# Mutational analysis of a minibinder against a response regulator receiver domain

The target was a response regulator receiver domain-containing protein from Sphingobacteriaceae.

Target sequence: MKKLIYVLEDDEDIRDILSIFFSDFDLEVKTFEDIKGFKEVMEISIPDLYILDINLPDGSGLDLADCIAAKDSTKNIPILLMSAHMNTQDISDSKFIKGFIQKPFDLYFMKEKVMELLAAS

Starting binder sequence: SEWKEFKKEALKLAKELSKLADKVKEAKDKGDKEAAKELIKEAFKEVKEGKFEKAFKKHPGAKKERPELYRQILELFEHRAIRLLEQ

The two are predicted to dock like this:
């Protein structure tokens, strides 16, 4: 079966680009525009990788990453963060965050990080 | 907006290129090199002669509106064109 990626990103354009980009690598992508929609499926369907924007209209992707790491069902699923304005020192102290991508980003760089994380699981 | 029209058209074309690349792979997997060769020629002709160039030239304001995402779409197309040529 294809690897499944959840992408939480409020910018419709970024969601559309990532969905189409990753479809070319035999990956299934499900996108969410806010934390509310993400949480509705979070305990029902578990992906192979989470890609979370830190700044979301209804909260922080960092707080959501903490929630993911706290649950036995999802705590071992890698998390890749996206942010336009991130203090890398705060991220480097996190044990559950496996990578960071600063916006704007190169699609091939993101693809390499994604494939690396999917292979390590 | 010009960006939204550009995105819609460009992503539609990206999907068409991916489907064509899948058809080329299927033809090659069956050992039908002549069918694969014809599919590649058709894709290159359509991309070079119109749709691809028209989408990027038709919306000159799109690059100014969302320059970083415009570059990402170009990157996506370059990848798919390379996939097609390396088949």
């Amino acid at each position: 079966m294809k690897k499944l990626i959840y992408v939480l990103e409020d910018d419709e354009d970024i969601r559309d680009i990532l969905s189409i980009f990753f479809s070319d690598f035999d990956l299934e992508v499900k996108t969410f525009e806010d934390i509310k929609g993400f949480k509705e499926v979070m305990e029902i369907s578990i992906p192979d990788l989470y890609i979370l924007d830190i700044n979301l209209p209804d909260g922080s992707g960092l707080d959501l990453a903490d929630c993911i790491a706290a649950k036995d069902s999802t705590k071992n699923i890698p998390i890749l963060l996206m942010s336009a304005h991130m203090n890398t020192q705060d991220i480097s102290d996190s044990k559950f965050i496996k990578g960071f991508i600063q916006k704007p980003f190169d699609l091939y760089f993101m693809k390499e990080k994604v494939m690396e994380l999917l292979a390590a699981s | 907006s010009e960006w939204k029209e550009f995105k819609k058209e460009a992503l539609k074309l990206a999907k068409e290129l991916s489907k064509l690349a899948d058809k080329v792979k299927e033809a090659k997997d069956k050992g039908d090199k002549e069918a694969a060769k014809e599919l590649i020629k058709e894709a290159f002709k359509e991309v070079k002669e119109g749709k691809f160039e028209k989408a990027f030239k038709k919306h000159p304001g799109a690059k100014k509106e969302r320059p970083e995402l415009y570059r990402q779409i170009l990157e996506l197309f370059e990848h798919r064109a390379i996939r097609l040529l390396e088949q």

All structures and binding effects reported here were computed, and none was measured experimentally.

## 1. H79→R

No effect on affinity was predicted for H79→R, and the starting design remained the incumbent. In binder helix 4, H79 had rested against target F25 and Y108. Arginine retained only the Y108 packing, and binder E75 lost contacts with target D106 and L107. The contacts did not explain why these losses were tolerated.

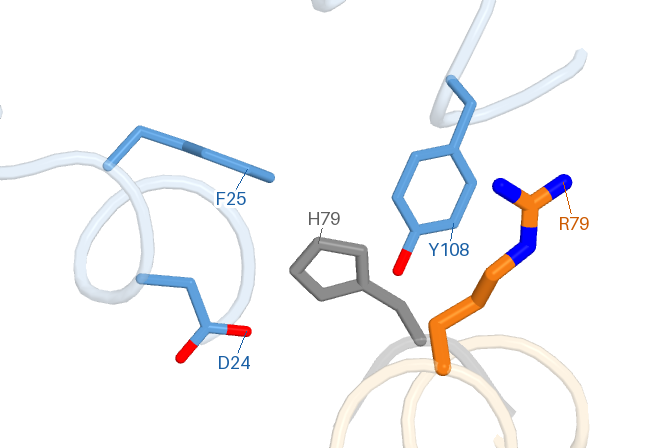
H79→R, with the old side chain in gray, the new one in orange, and target D24, F25 and Y108 in blue. In every panel, a dashed line is a polar contact in that particular model; only those that persist from model to model count as bonds in the text.

## 2. L11→N/R66→Y/E75→D

In silico, the affinity of L11→N/R66→Y/E75→D fell far below the incumbent's, and the variant could not be placed reliably. Binder L11 had contacted target D16 and I20, R66 had formed salt bridges with target D11 and D13, and E75 had hydrogen-bonded to the target backbone at L107 and Y108. Lost hydrophobicity, charge or reach could each have contributed.

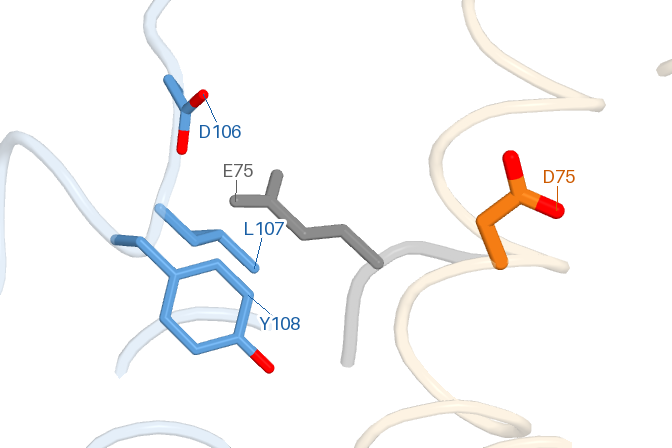
E75→D superimposed on the earlier design's pose, with target D106, L107 and Y108.

## 3. E9→A/E75→Q/R80→F

When E9→A/E75→Q/R80→F was introduced, predicted binding held steady, and the incumbent stayed. Q75 replaced a like-charge pairing with target D106 by a hydrogen bond. F80 still lay against target I20 and D24 but lacked arginine's hydrogen bonds and its salt bridge to D24. Binder position 9 made no stable target contact. Gains and losses may have cancelled.

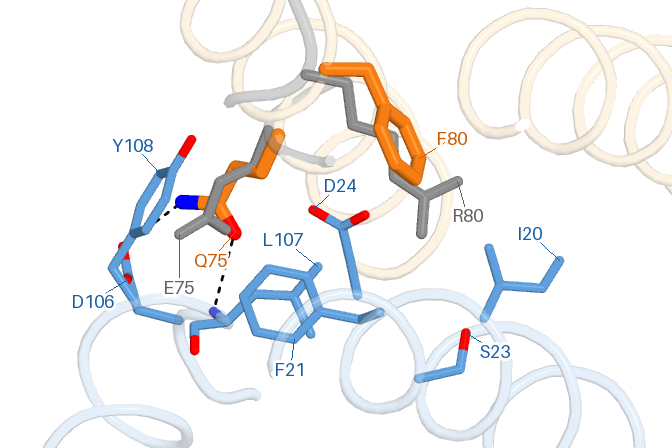
E75→Q/R80→F with target residues including I20, D24, D106 and Y108.

## 4. L11→V/K48→Q

The predicted effect of L11→V/K48→Q on affinity was detrimental. The shorter valine reached target I20 but no longer D16, and binder L69 and E75 also lost contacts. Binder position 48 did not engage the target, making valine the likelier cause, although it was not isolated.

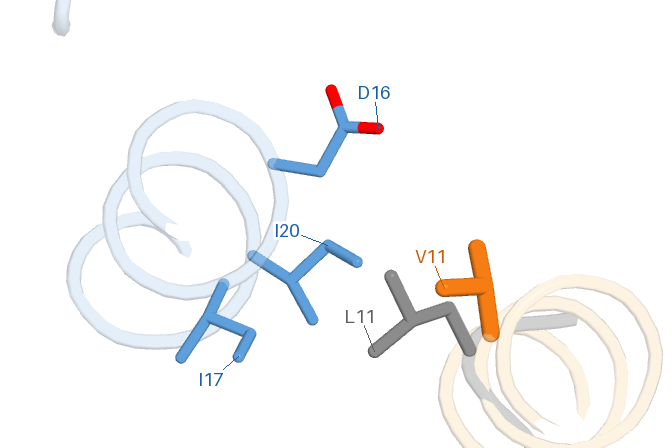
L11→V with target D16, I17 and I20.

## 5. E68→K

The computed affinity of E68→K declined sharply relative to the incumbent. Lysine lay against target P104 as glutamate had, but binder E75 lost its packing with target L107 and Y108 and its hydrogen bond to the Y108 backbone. The charge reversal may have shifted helix 4, since the local contact did not explain the decline.

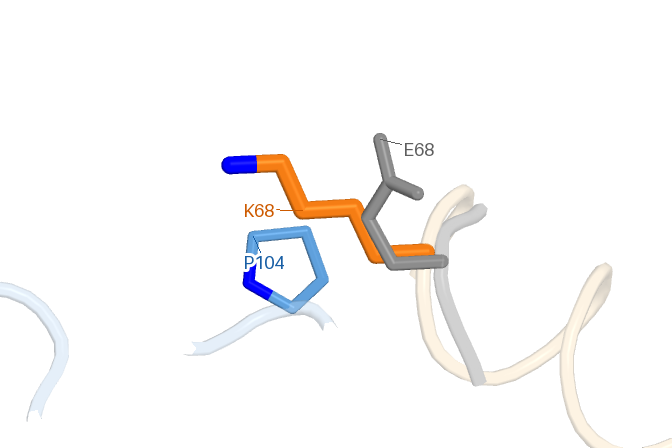
E68→K beside target P104.

## 6. L11→S/Q72→L

With L11→S/Q72→L in the incumbent, modelled binding declined. Serine gave up the contacts with target D16 and I20, while binder K4 lost its salt bridges and K15 its packing. L72 exchanged a hydrogen bond to the target F105 backbone for wider nonpolar contact. Any benefit there was apparently outweighed by the loosening of helix 1.

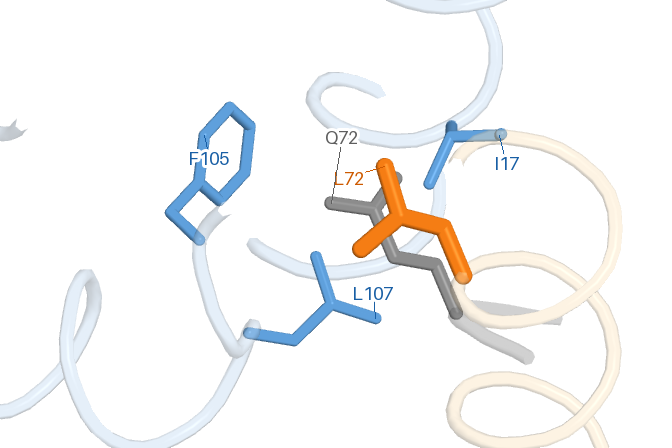
Q72→L in the double variant, with target I17, F105 and L107.

## 7. K7→E/K15→N

The expected effect of K7→E/K15→N was strongly detrimental, and no dependable binding geometry emerged. K7 had formed salt bridges with target D13 and D16, and K15 had leaned on target I20. Glutamate was probably repelled by the aspartates, though its effect could not be separated from that of asparagine.

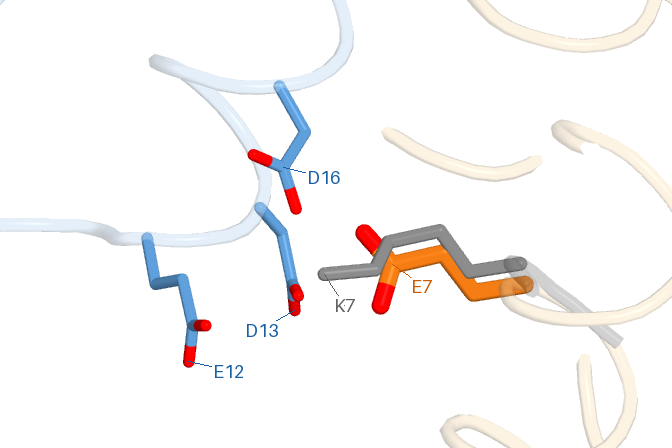
K7→E with target E12, D13 and D16.

## 8. Q72→L

In silico, Q72→L alone improved affinity, and this variant became the incumbent. Glutamine had touched target L107 and hydrogen-bonded to the F105 backbone. Leucine packed against target I17, F105 and L107, and binder H79 gained contact with target F21. Covering this hydrophobic patch appeared to be worth more than the hydrogen bond. The result also identified L11→S as the liability in variant 6.

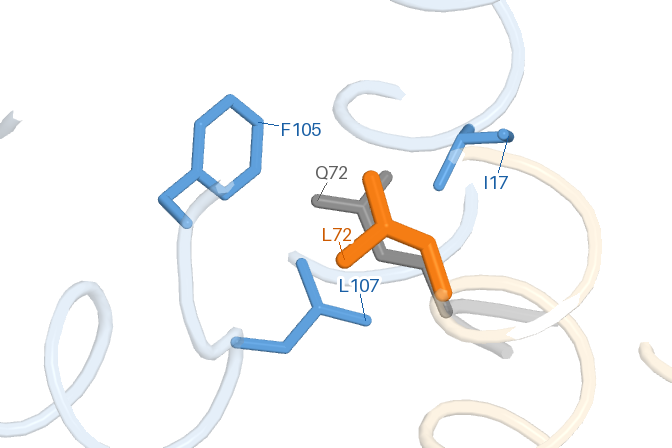
Q72→L with target I17, F105 and L107.

## 9. E75→A/R83→K

When E75→A/R83→K was added to the new incumbent, predicted binding weakened. Alanine only grazed target L107 and Y108 and lost glutamate's hydrogen bonds to their backbone. K83 replaced the salt bridge to target D24 with a hydrogen bond to its backbone. Either loss could have been responsible.

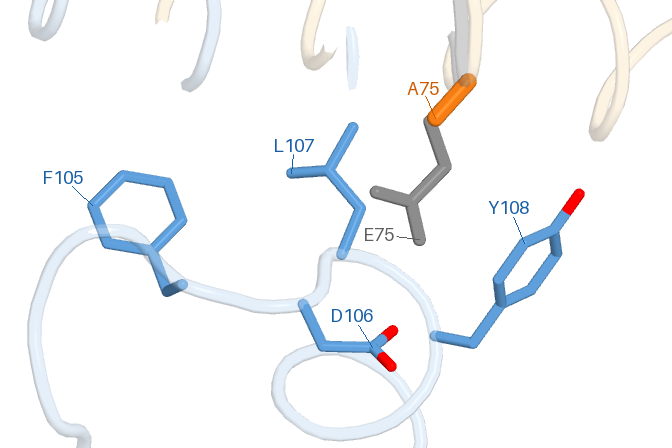
E75→A with target F105, D106, L107 and Y108.

## 10. S18→L/L69→Y

The modelled effect of S18→L/L69→Y on affinity was severely detrimental. L18 pressed against target D24, to which serine had hydrogen-bonded. Y69 kept leucine's contacts with target D13 and I14 and added a hydrogen bond to D11, while binder K4 lost its salt bridge to target D13. A nonpolar group beside a carboxylate, or crowding by the ring, may have been costly.

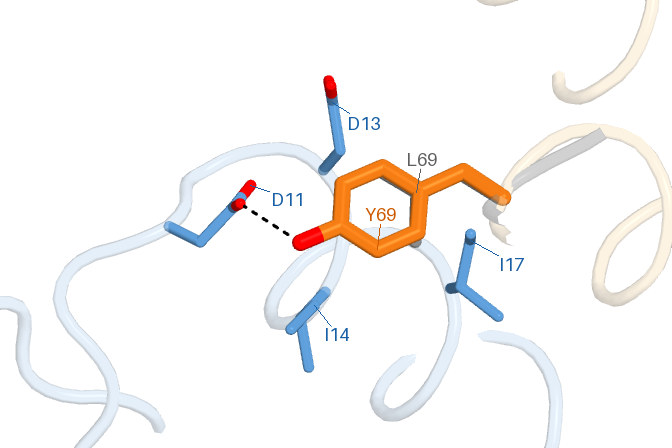
L69→Y with target D11, D13, I14 and I17.

## 11. E75→L/R83→H

The computed affinity of E75→L/R83→H fell below the incumbent's. Leucine made only marginal contact with target L107 and Y108, and histidine lost the salt bridge to target D24. As in variant 9, two polar anchors disappeared together, so their separate importance remained unresolved.

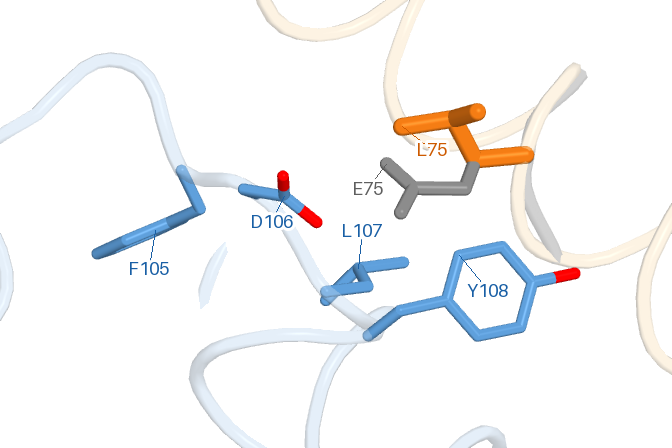
E75→L with target F105, D106, L107 and Y108.

## 12. L11→W/R80→K

On introduction of L11→W/R80→K, predicted binding declined. Tryptophan added a hydrogen bond to target D16 and contact with I17, but binder K4 and K7 lost salt bridges. K80 stayed paired with target D24 while losing I20 and S23. The bulky indole may have disturbed neighboring charge pairs, and lysine's fewer contacts may also have mattered.

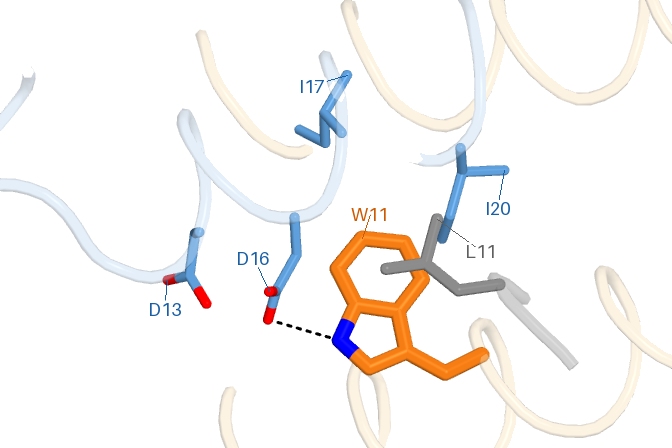
L11→W with target D13, D16, I17 and I20.

## 13. E75→Q/A81→M

The predicted effect of E75→Q/A81→M was beneficial, and both mutations were carried forward. Glutamine hydrogen-bonded to target D106 and kept the bond to the L107 backbone, while binder E78 gained one to target Y108. Relief of charge repulsion was a plausible cause. However, E75→Q had also been part of the neutral variant 3, and M81 could have helped despite lacking stable target contact.

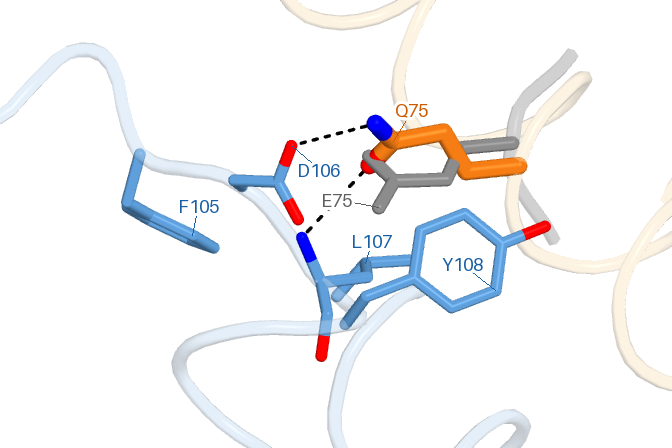
E75→Q with target F105, D106, L107 and Y108.

## 14. L69→A/R80→F/L85→F

In silico, L69→A/R80→F/L85→F surpassed the incumbent in affinity and replaced it. Leucine 69 had packed against target D13 and I14, whereas alanine merely brushed D13 and I17. F80 kept the packing with target I20 and D24 without arginine's polar bonds, and F85 did not engage the target. Binder K7 and R66 gained packing against target D16 and D13, respectively. The smaller A69 may have let them settle closer, but no mutation could be credited individually.

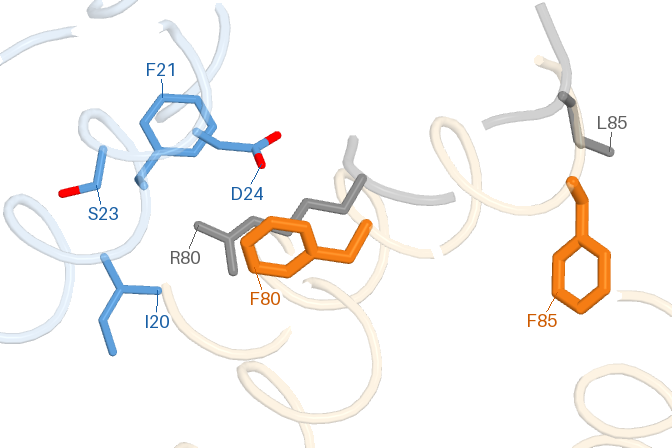
R80→F/L85→F with target I20, F21, S23 and D24.

## 15. Q75→Y

When Q75→Y was placed in the incumbent, modelled binding declined. Tyrosine still covered target D106, L107 and Y108 but made none of glutamine's hydrogen bonds, and binder R71 and E78 lost theirs to target F105 and Y108. Packing alone appeared insufficient at this position.

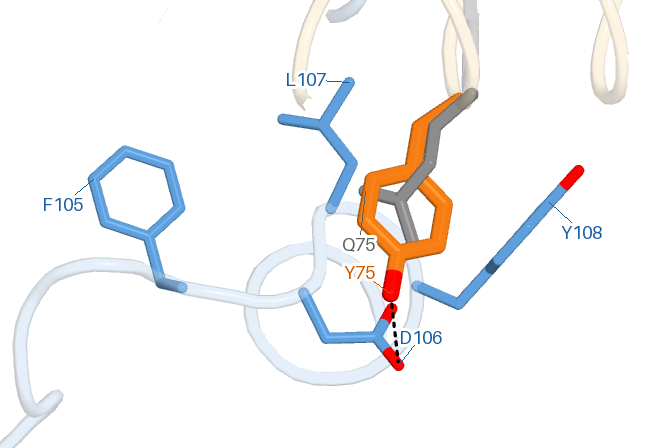
Q75→Y with target F105, D106, L107 and Y108.

## 16. E16→K/K37→E

The expected effect of E16→K/K37→E on affinity was detrimental. These binder positions, in helices 1 and 2, had no persistent target contact before or after mutation, so the contacts offered no explanation.

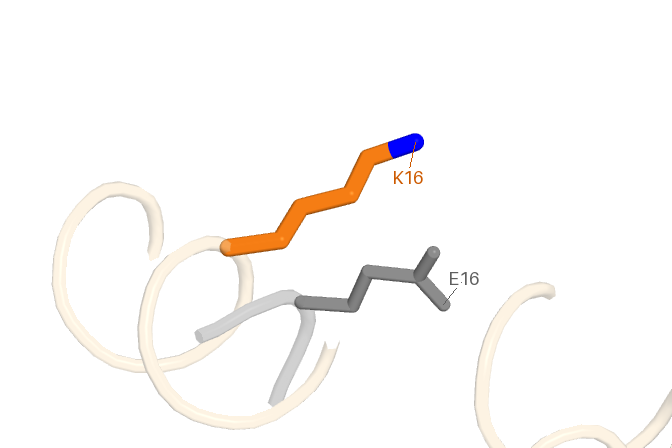
E16→K, with no target residue near enough to be drawn.

## Final design and target preferences

Variant 14 was the best overall. It carried L69→A/Q72→L/E75→Q/R80→F/A81→M/L85→F, had a confidently modelled interface, and was predicted to bind far better than the starting design.

Final binder sequence: SEWKEFKKEALKLAKELSKLADKVKEAKDKGDKEAAKELIKEAFKEVKEGKFEKAFKKHPGAKKERPEAYRLILQLFEHFMIRLFEQ

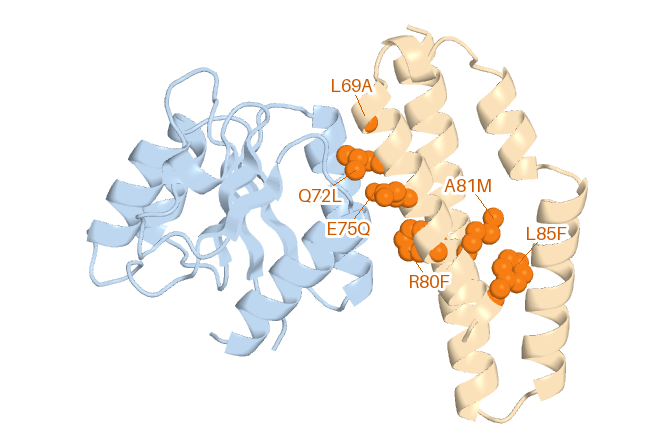
The final complex, with the target in pale blue, the binder in pale orange, and side chains that differ from the start as orange spheres.

The predictions favored a hydrophobic center flanked by positive charges. Binder L11, L72, I73, L76, H79 and F80 covered target I17, I20, F21, F25, F105 and L107, with the clearest evidence supporting leucine at binder positions 11 and 72. Binder K7 and R66 paired with the target's acidic D11, D13 and D16 cluster, and binder R83 with target D24. At binder position 75, the best designs used glutamine, a neutral hydrogen-bonding partner for target D106 and the adjacent backbone.

On the binder, the predictions disfavored lysine at 68, tyrosine at 75 and serine at 11. Less directly, combined mutations argued against other replacements of L11, loss of K7, R66 or R83, short or nonpolar side chains at 75, and leucine at 18 together with tyrosine at 69.